Swapping side chains on a nanobody against a bacterial DUF3024 protein

The target, a bacterial DUF3024 domain-containing protein: MIDNKDIISMAEVQIRSFVESKRPQDIEVRKKLDFGYSWDGQTALLFEIRPQWNNPAHILHIEFAKIKYIKSSKQWKLYWRRASGKWEAYEPIPSSDNLQELITEISHDGYGCFFG

The starting nanobody: QVQLVESGGGLVRPGGSLRLSCAASGSELFLYPVGWYRQAPGKQRELVARINYFSYTNYADSVKGRFTISRDNAKNAVYLQMNSLKPEDTAVYYCNARDSRGGGAEYWGQGTQVTVSS

Co-folded model of the target and the binder:
């Protein structure tokens, strides 16, 4: 049986690989739009990276997906960010015991919730 | 500052076709999710079609199979090909591009009228 420590230790590798796959290959495009993530050992926040239009020295991290691990149930919860800035559960698949299933759902973005 | 200008609207008979264009200036349009929205008299503005940075597209159920969104990065433009037009497609059509959810800007064009009538 895989315990929470093993699940968590594998999770960041999956998240990092996914985010890296979404980064623009053109370095000049990366200056205007890039992708990143943060990970605190339980929650991943995935974000766009953009210069602020009225202060381009200020780089914005614009969060579009939240993936949170729930230790008691060994489930991942997926949230998307509405235009208002509020987080909502991702209704098509709000949770899964398989992180890769949620990553695949984000990647396909079938309802326009993550990449717009 | 991004400026969006829609064109291609007009009067067309049911079953006809129109091609809407959204030309942008002030920034590269491909960096943004771009959507076509429409608003008929007495109704709320609704999403019709959207294309994002990765070229993924989404359509309202009422237009699937009839409308196609596309993008030409060299011309800095997004298009909506509208086929098999119906009277219920009559609306003002707006182009929209969004920068971000937290600190960016949202851009709208002035709109172009589409009227489907016999």

Residues are numbered sequentially along each chain, without antibody numbering. The target's site combines a largely hydrophobic patch (F18, V29, L33, F35, I62, F64), charged residues (K22, K32, E48, R50) and the C-terminal stretch from I106 to G116. Every structure and binding outcome here comes from a model, not a measurement. Each mutant is built on the best design so far, the incumbent, and compared with it.

The binder's Y53, in CDR2, rests against target P24, V29 and L33. True or false: Y53L makes the nanobody a weaker binder? False; predicted binding barely shifts, and the starting design remains the incumbent. The nanobody changes pose and the leucine lies against target F115, apparently trading one hydrophobic contact for another of similar worth.

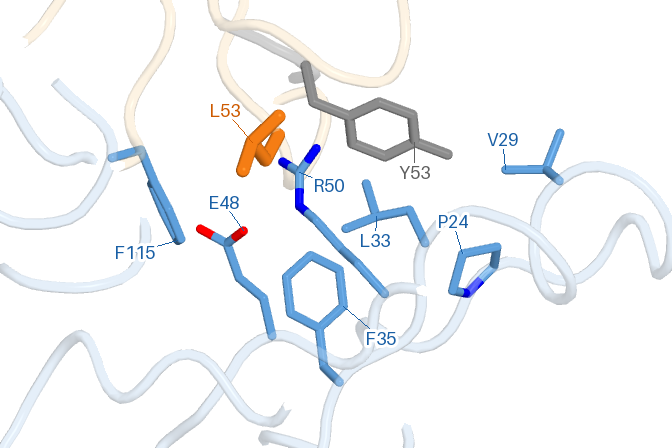
Y53L with target V29, L33 and F115, showing the old side chain in gray, the new one in orange and target residues in blue. Dashes in these pictures mark polar contacts in a single prediction; some don't hold up in repeat predictions, and the text doesn't count them.

The binder's D99, in CDR3, only grazes target R50 and W53. With D99A, does the nanobody become less sticky? Yes, the model makes it less sticky, and the swap is dropped. Alanine packs against target R50, but binder Y56 loses its hydrogen bonds to target K22 and S107. Removing a negative charge near an arginine may also be costly.

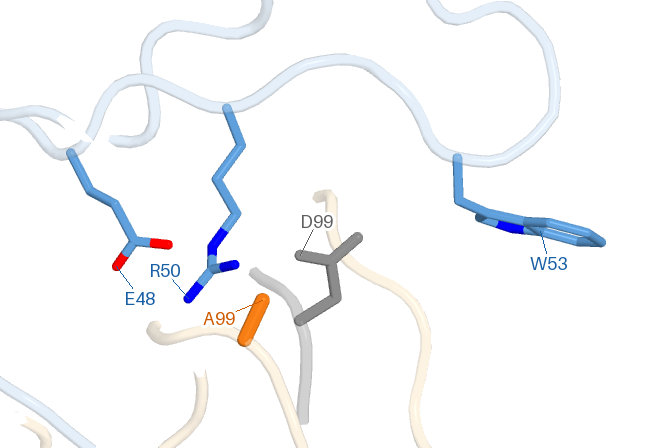
D99A with target E48, R50 and W53.

The binder's P33, in CDR1, touches target G116. In CDR3, S100 touches target I62 and R101 hydrogen-bonds to the backbone of target R81. Do P33T, S100L and R101H together favour binding or disfavour it? They are predicted to disfavour it, so the incumbent stays. In a shifted pose, T33 bonds to the target's F115 backbone, L100 meets G116, and H101 lies among I62, F64 and F114. Binder Y56 loses its bond to target S107 and binder A105 leaves target W53. Such losses may outweigh the gains, though no single swap can be blamed.

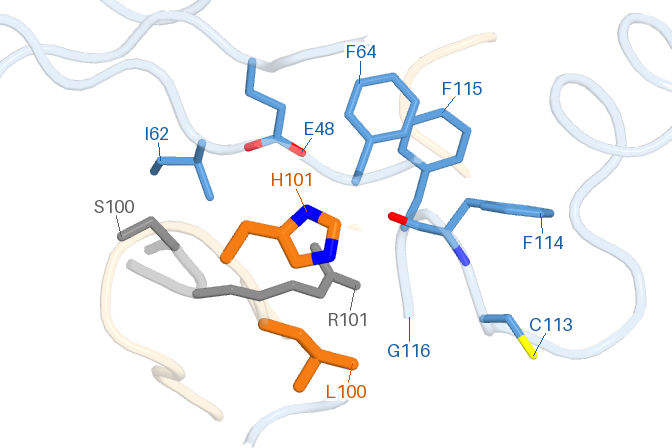
R101H and S100L with target I62, F64, F114 and G116.

Take the binder's P33, Y53 and R101 again, which meet target G116, the P24/V29/L33 patch and R81 respectively. How do P33T, Y53L and R101H affect the thermodynamic favourability of binding? It goes up in the model, and this mutant becomes the incumbent. The pose shifts, and L53 nestles among target L33, F35, E48 and F115. T33 hydrogen-bonds to the target's G116 backbone, while H101 bonds to E48 and rests on I62. Y53L was neutral alone, and the other two swaps lost alongside S100L, so the benefit seems to depend on the combination.

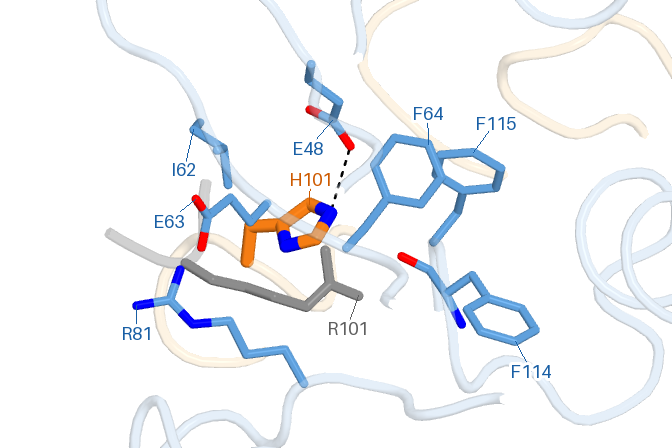
R101H with target E48, I62 and R81.

In CDR2, the binder's Y56 now packs against and hydrogen-bonds to target H108, which N58 merely brushes. Binder H101 holds target E48 and I62. True or false: Y56W, N58E and H101Y make a weaker binder? True, predicted binding weakens and the mutant is set aside. W56 and Y101 keep the packing but lose the hydrogen bonds, and E58 finds no lasting partner. Those lost bonds, or extra negative charge near the target's acidic C-terminal stretch, could be responsible.

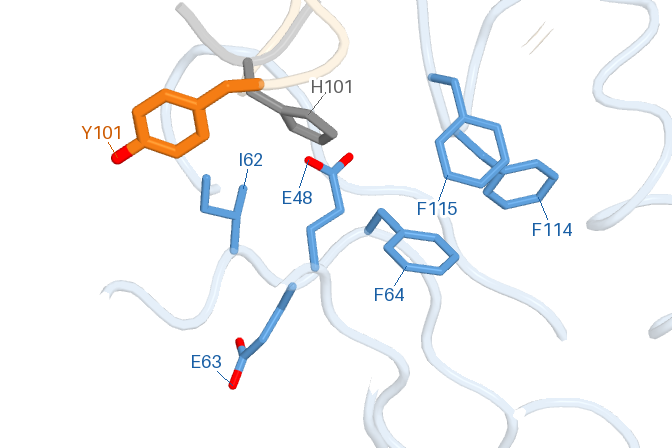
H101Y with target E48 and I62.

The binder's N52, in CDR2, hydrogen-bonds to the backbone of target S107. With N52D, is the nanobody less sticky? Yes, far less in the prediction, so the incumbent stands. The aspartate hardly reaches the target, and binder F30 and T33 lose contacts too. Unlike asparagine, aspartate cannot donate a side-chain hydrogen bond, and it brings a negative charge near target D109. In this setting, either could hurt.

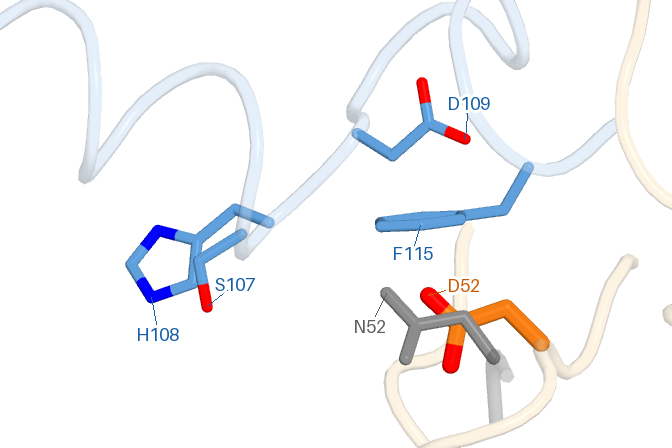
N52D with target S107, H108, D109 and F115.

The binder's F30, in CDR1, covers target V29, K32 and L33. Its Y56 holds target H108, and R98 in CDR3 rests on target G116. Do F30M, Y56N and R98Q favour binding or disfavour it? The model strongly disfavours them, and none is kept. N56 gains hydrogen bonds to target S107, but Q98 scarcely reaches G116, and neither M30 nor binder L53 packs on target L33. Poorer hydrophobic coverage is a plausible cause, though the swaps cannot be separated.

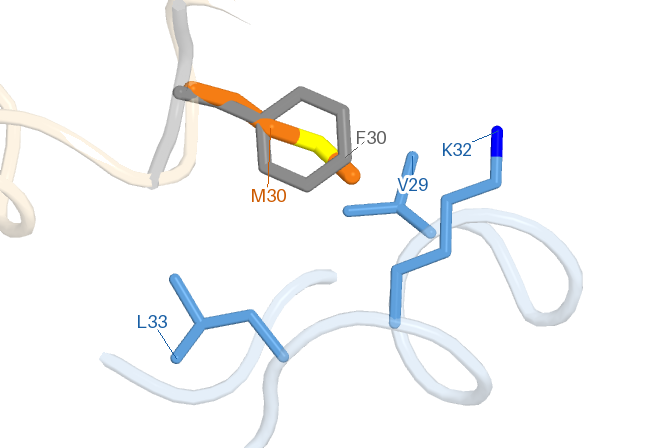
F30M with target V29, K32 and L33.

The binder's S55, in CDR2, has no lasting contact with the target. How does S55N affect the favourability of binding? It is essentially unaffected in the model, and the incumbent stays. Asparagine finds no partner either, as might be expected of a polar swap away from the target's surface.

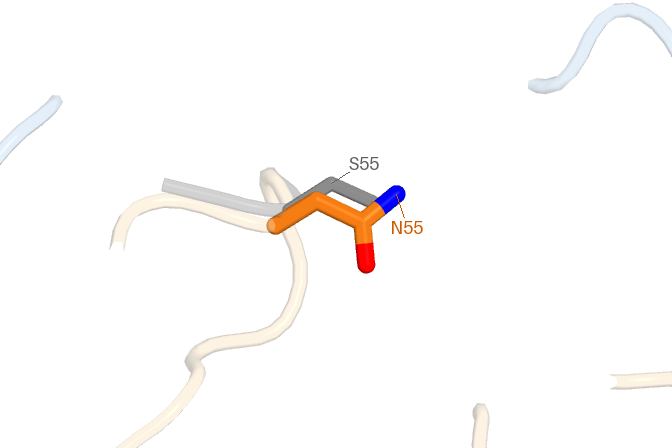
S55N, with no target residue close enough to draw.

The binder's Y56 offers target H108 both packing and a hydrogen bond. True or false: Y56M makes a weaker binder? False; predicted binding is about the same, and tyrosine is retained. Methionine lies against target S107 and H108 without the hydrogen bond, suggesting that well-fitted packing can suffice here.

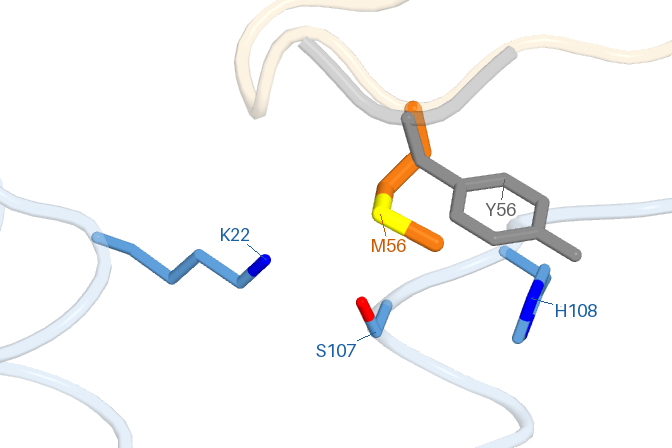
Y56M with target K22, S107 and H108.

The binder's F54, in CDR2, sits in a pocket of target F18, K22, F35, F64, S107 and F115. Its F30 covers target V29, K32 and L33, and Y56 meets target H108. With F30S, F54L and Y56E, does the nanobody become less sticky? Yes, it is predicted to be much less sticky, and the mutant is discarded. The model cannot place it reliably, so there are no new contacts to read. Removing these aromatic rings together probably strips away too much hydrophobic surface.

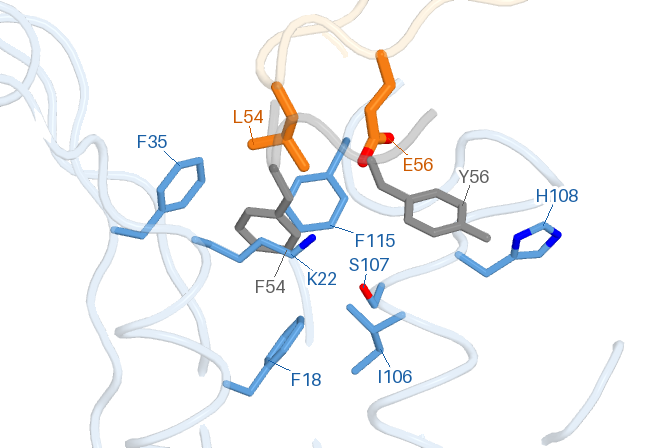
F54L and Y56E with target F18, F35, H108 and F115.

The binder's T33 bonds to the backbone of target G116, S100 bonds to that of F115 and G116, and F54 fills its pocket. Do T33P, F54M and S100K favour binding or disfavour it? They disfavour it heavily in the prediction, leaving the incumbent in place. K100 gains a salt bridge to target E48, but P33 cannot hydrogen-bond as threonine did, and M54 no longer packs on target F18, F64 or S107. The emptier pocket is a suspect, although F54M is not tested alone.

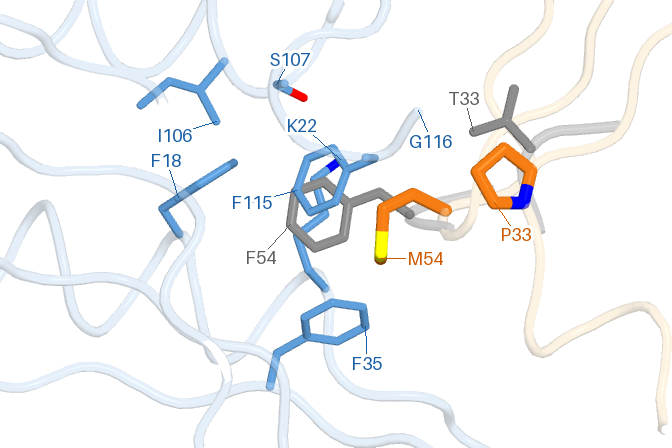
F54M and T33P with target F18, F35, F115 and G116.

The binder's N58 just brushes target H108. How does N58Y affect the favourability of binding? The computed value hardly moves, and the swap is not adopted. The tyrosine makes no stable contact, so its extra surface seems to go unused.

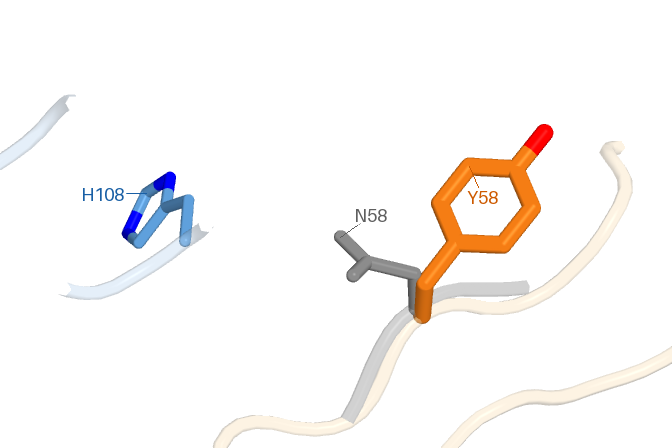
N58Y with target H108.

The binder's N52 bonds to the backbone of target S107, and S100 to that of F115 and G116, while G102 in CDR3 has no regular partner. True or false: N52D, S100L and G102D make a weaker binder? False, it is predicted to be stronger and becomes the incumbent. L100 packs against target F115 and G116, D52 packs on F115 despite the like charge of nearby D109, and D102 stays free. Binder N58 gains a bond to the target's H108 backbone. Since N52D alone was very damaging, its partners evidently change the balance. The leucine's packing is an appealing explanation, but S100L also appeared in a losing mutant, and its contribution is not isolated.

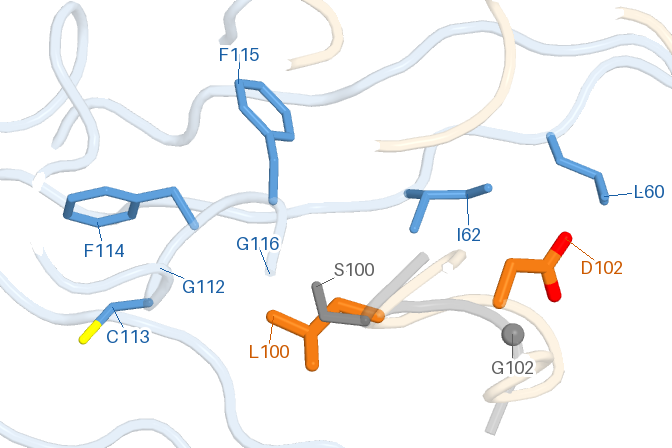
S100L and G102D with target I62, F114, F115 and G116.

The binder's T57, in CDR2, makes no sustained contact with the target. With T57P, does the nanobody become less sticky? No, the model makes it stickier, and it takes over as incumbent. Proline has no steady contact either, but binder R50 gains a hydrogen bond to the backbone of target G110, while binder T33 stops packing on target G116. Proline restricts the backbone and may hold CDR2 in a useful shape; the contacts alone do not settle it.

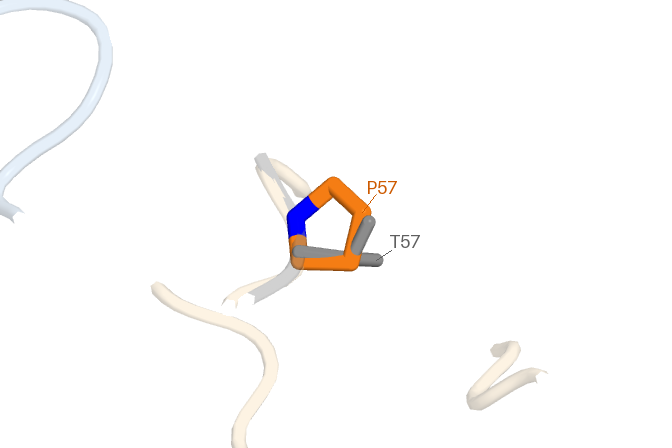
T57P, with no target residue close enough to draw.

The binder's L100 lies against target F115 and G116. Does L100I favour binding or disfavour it? Neither, the prediction suggests, so leucine stays. Isoleucine covers the same residues, and the different branching seems to matter little.

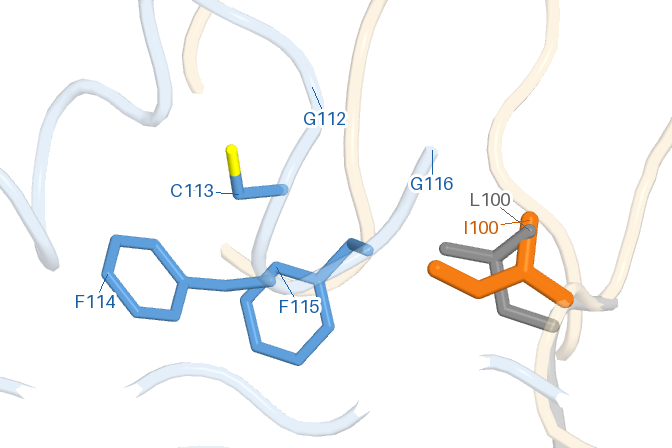
L100I with target F114, F115 and G116.

The binder's D52 packs on target F115 near D109, H101 rests on target I62, and D102 has no regular partner. How do D52P, H101L and D102G affect the favourability of binding? It falls sharply in the model, and all are rejected. No dependable pose emerges. Proline might distort CDR2, or the other swaps might unsettle CDR3, but there are no contacts to decide between them.

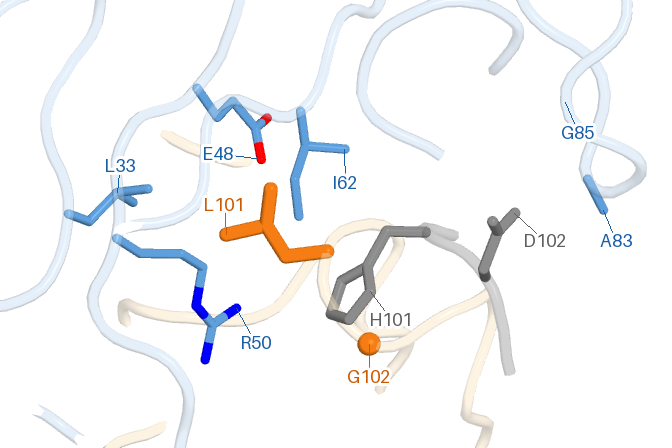
H101L and D102G with target E48, R50 and I62.

The binder's E28, in CDR1, packs against target K32 and forms a salt bridge with it. True or false: E28D makes a weaker binder? False; predicted binding changes little, and glutamate is retained. The shorter aspartate loses the packing but keeps the salt bridge, so charge probably matters more than length.

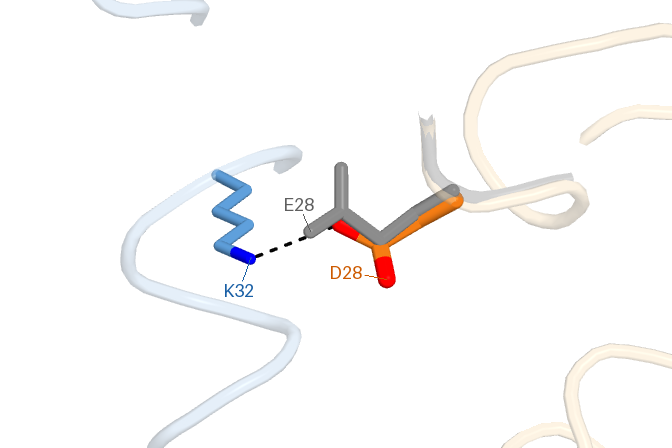
E28D with target K32.

The binder's R50, in CDR2, bonds to the backbone of target D109, G110 and G116. Its D52 packs on target F115, and Y56 holds target H108. With R50Y, D52S and Y56W, is the nanobody less sticky? Yes, predicted stickiness drops a long way, and the incumbent holds. Y50 bonds to the backbone of target D109, G110 and G112, S52 makes only glancing contact, and W56 packs on target H108 without bonding. Losing the arginine may matter, since its positive charge could offset binder D52 and target D109, but the blame cannot be divided.

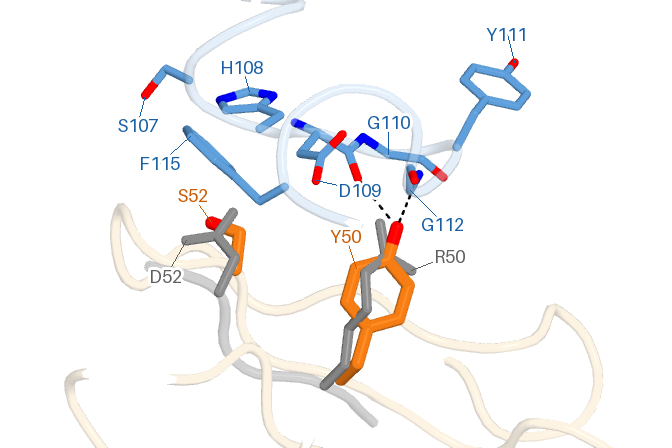
R50Y and D52S with target D109, G110, G112 and F115.

The binder's D52 sits against target F115, close to D109. Does D52W favour binding or disfavour it? It is predicted to disfavour it strongly, and aspartate stays. The model finds no trustworthy placement for the mutant. Tryptophan removes the like charge but is probably too bulky for this space.

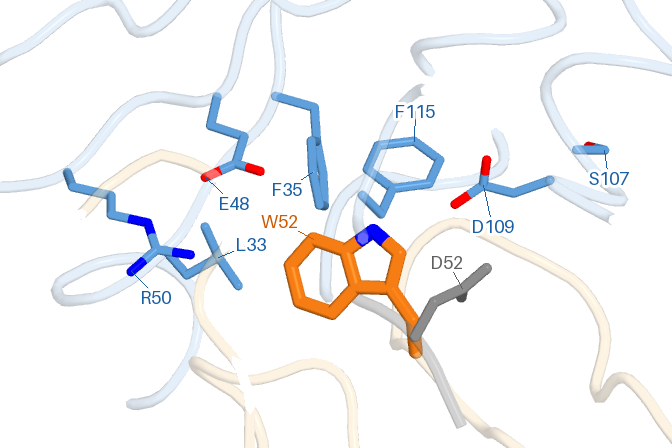
D52W with target S107, D109 and F115.

The best design overall carries P33T, N52D, Y53L, T57P, S100L, R101H and G102D. It is predicted to bind far better than the start, with a confidently modelled interface.

Its sequence: QVQLVESGGGLVRPGGSLRLSCAASGSELFLYTVGWYRQAPGKQRELVARIDLFSYPNYADSVKGRFTISRDNAKNAVYLQMNSLKPEDTAVYYCNARDLHDGGAEYWGQGTQVTVSS

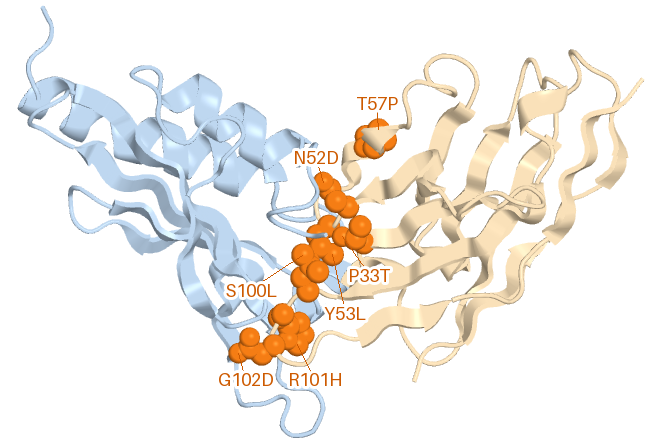
The final complex, with the target pale blue, the binder pale orange and side chains that differ from the start as orange spheres.

The predictions favour a hydrophobic core on the binder: F54 in the target's F18/F35/F64/F115 pocket, L53 beside it, F30 over target V29, K32 and L33, and leucine or isoleucine at 100 against target F115 and G116. Around that core, they favour an acid at binder 28 for target K32, tyrosine or methionine at 56 for target H108, and proline at 57. The best model also uses binder T33 and R50 to hydrogen-bond to the target's C-terminal backbone, D99 to pair with target R50, and H101 to cover target I62.

The predictions argue against tryptophan at binder 52, and against aspartate there without accompanying changes. Alanine at 99 also costs predicted binding. Every mutant replacing binder F30, R50 or F54 does much worse, though always with other swaps present. The swaps at 55 and 58 tested alone bring no predicted gain. Because one swap can appear in both winning and losing mutants, each is best judged together with its neighbours.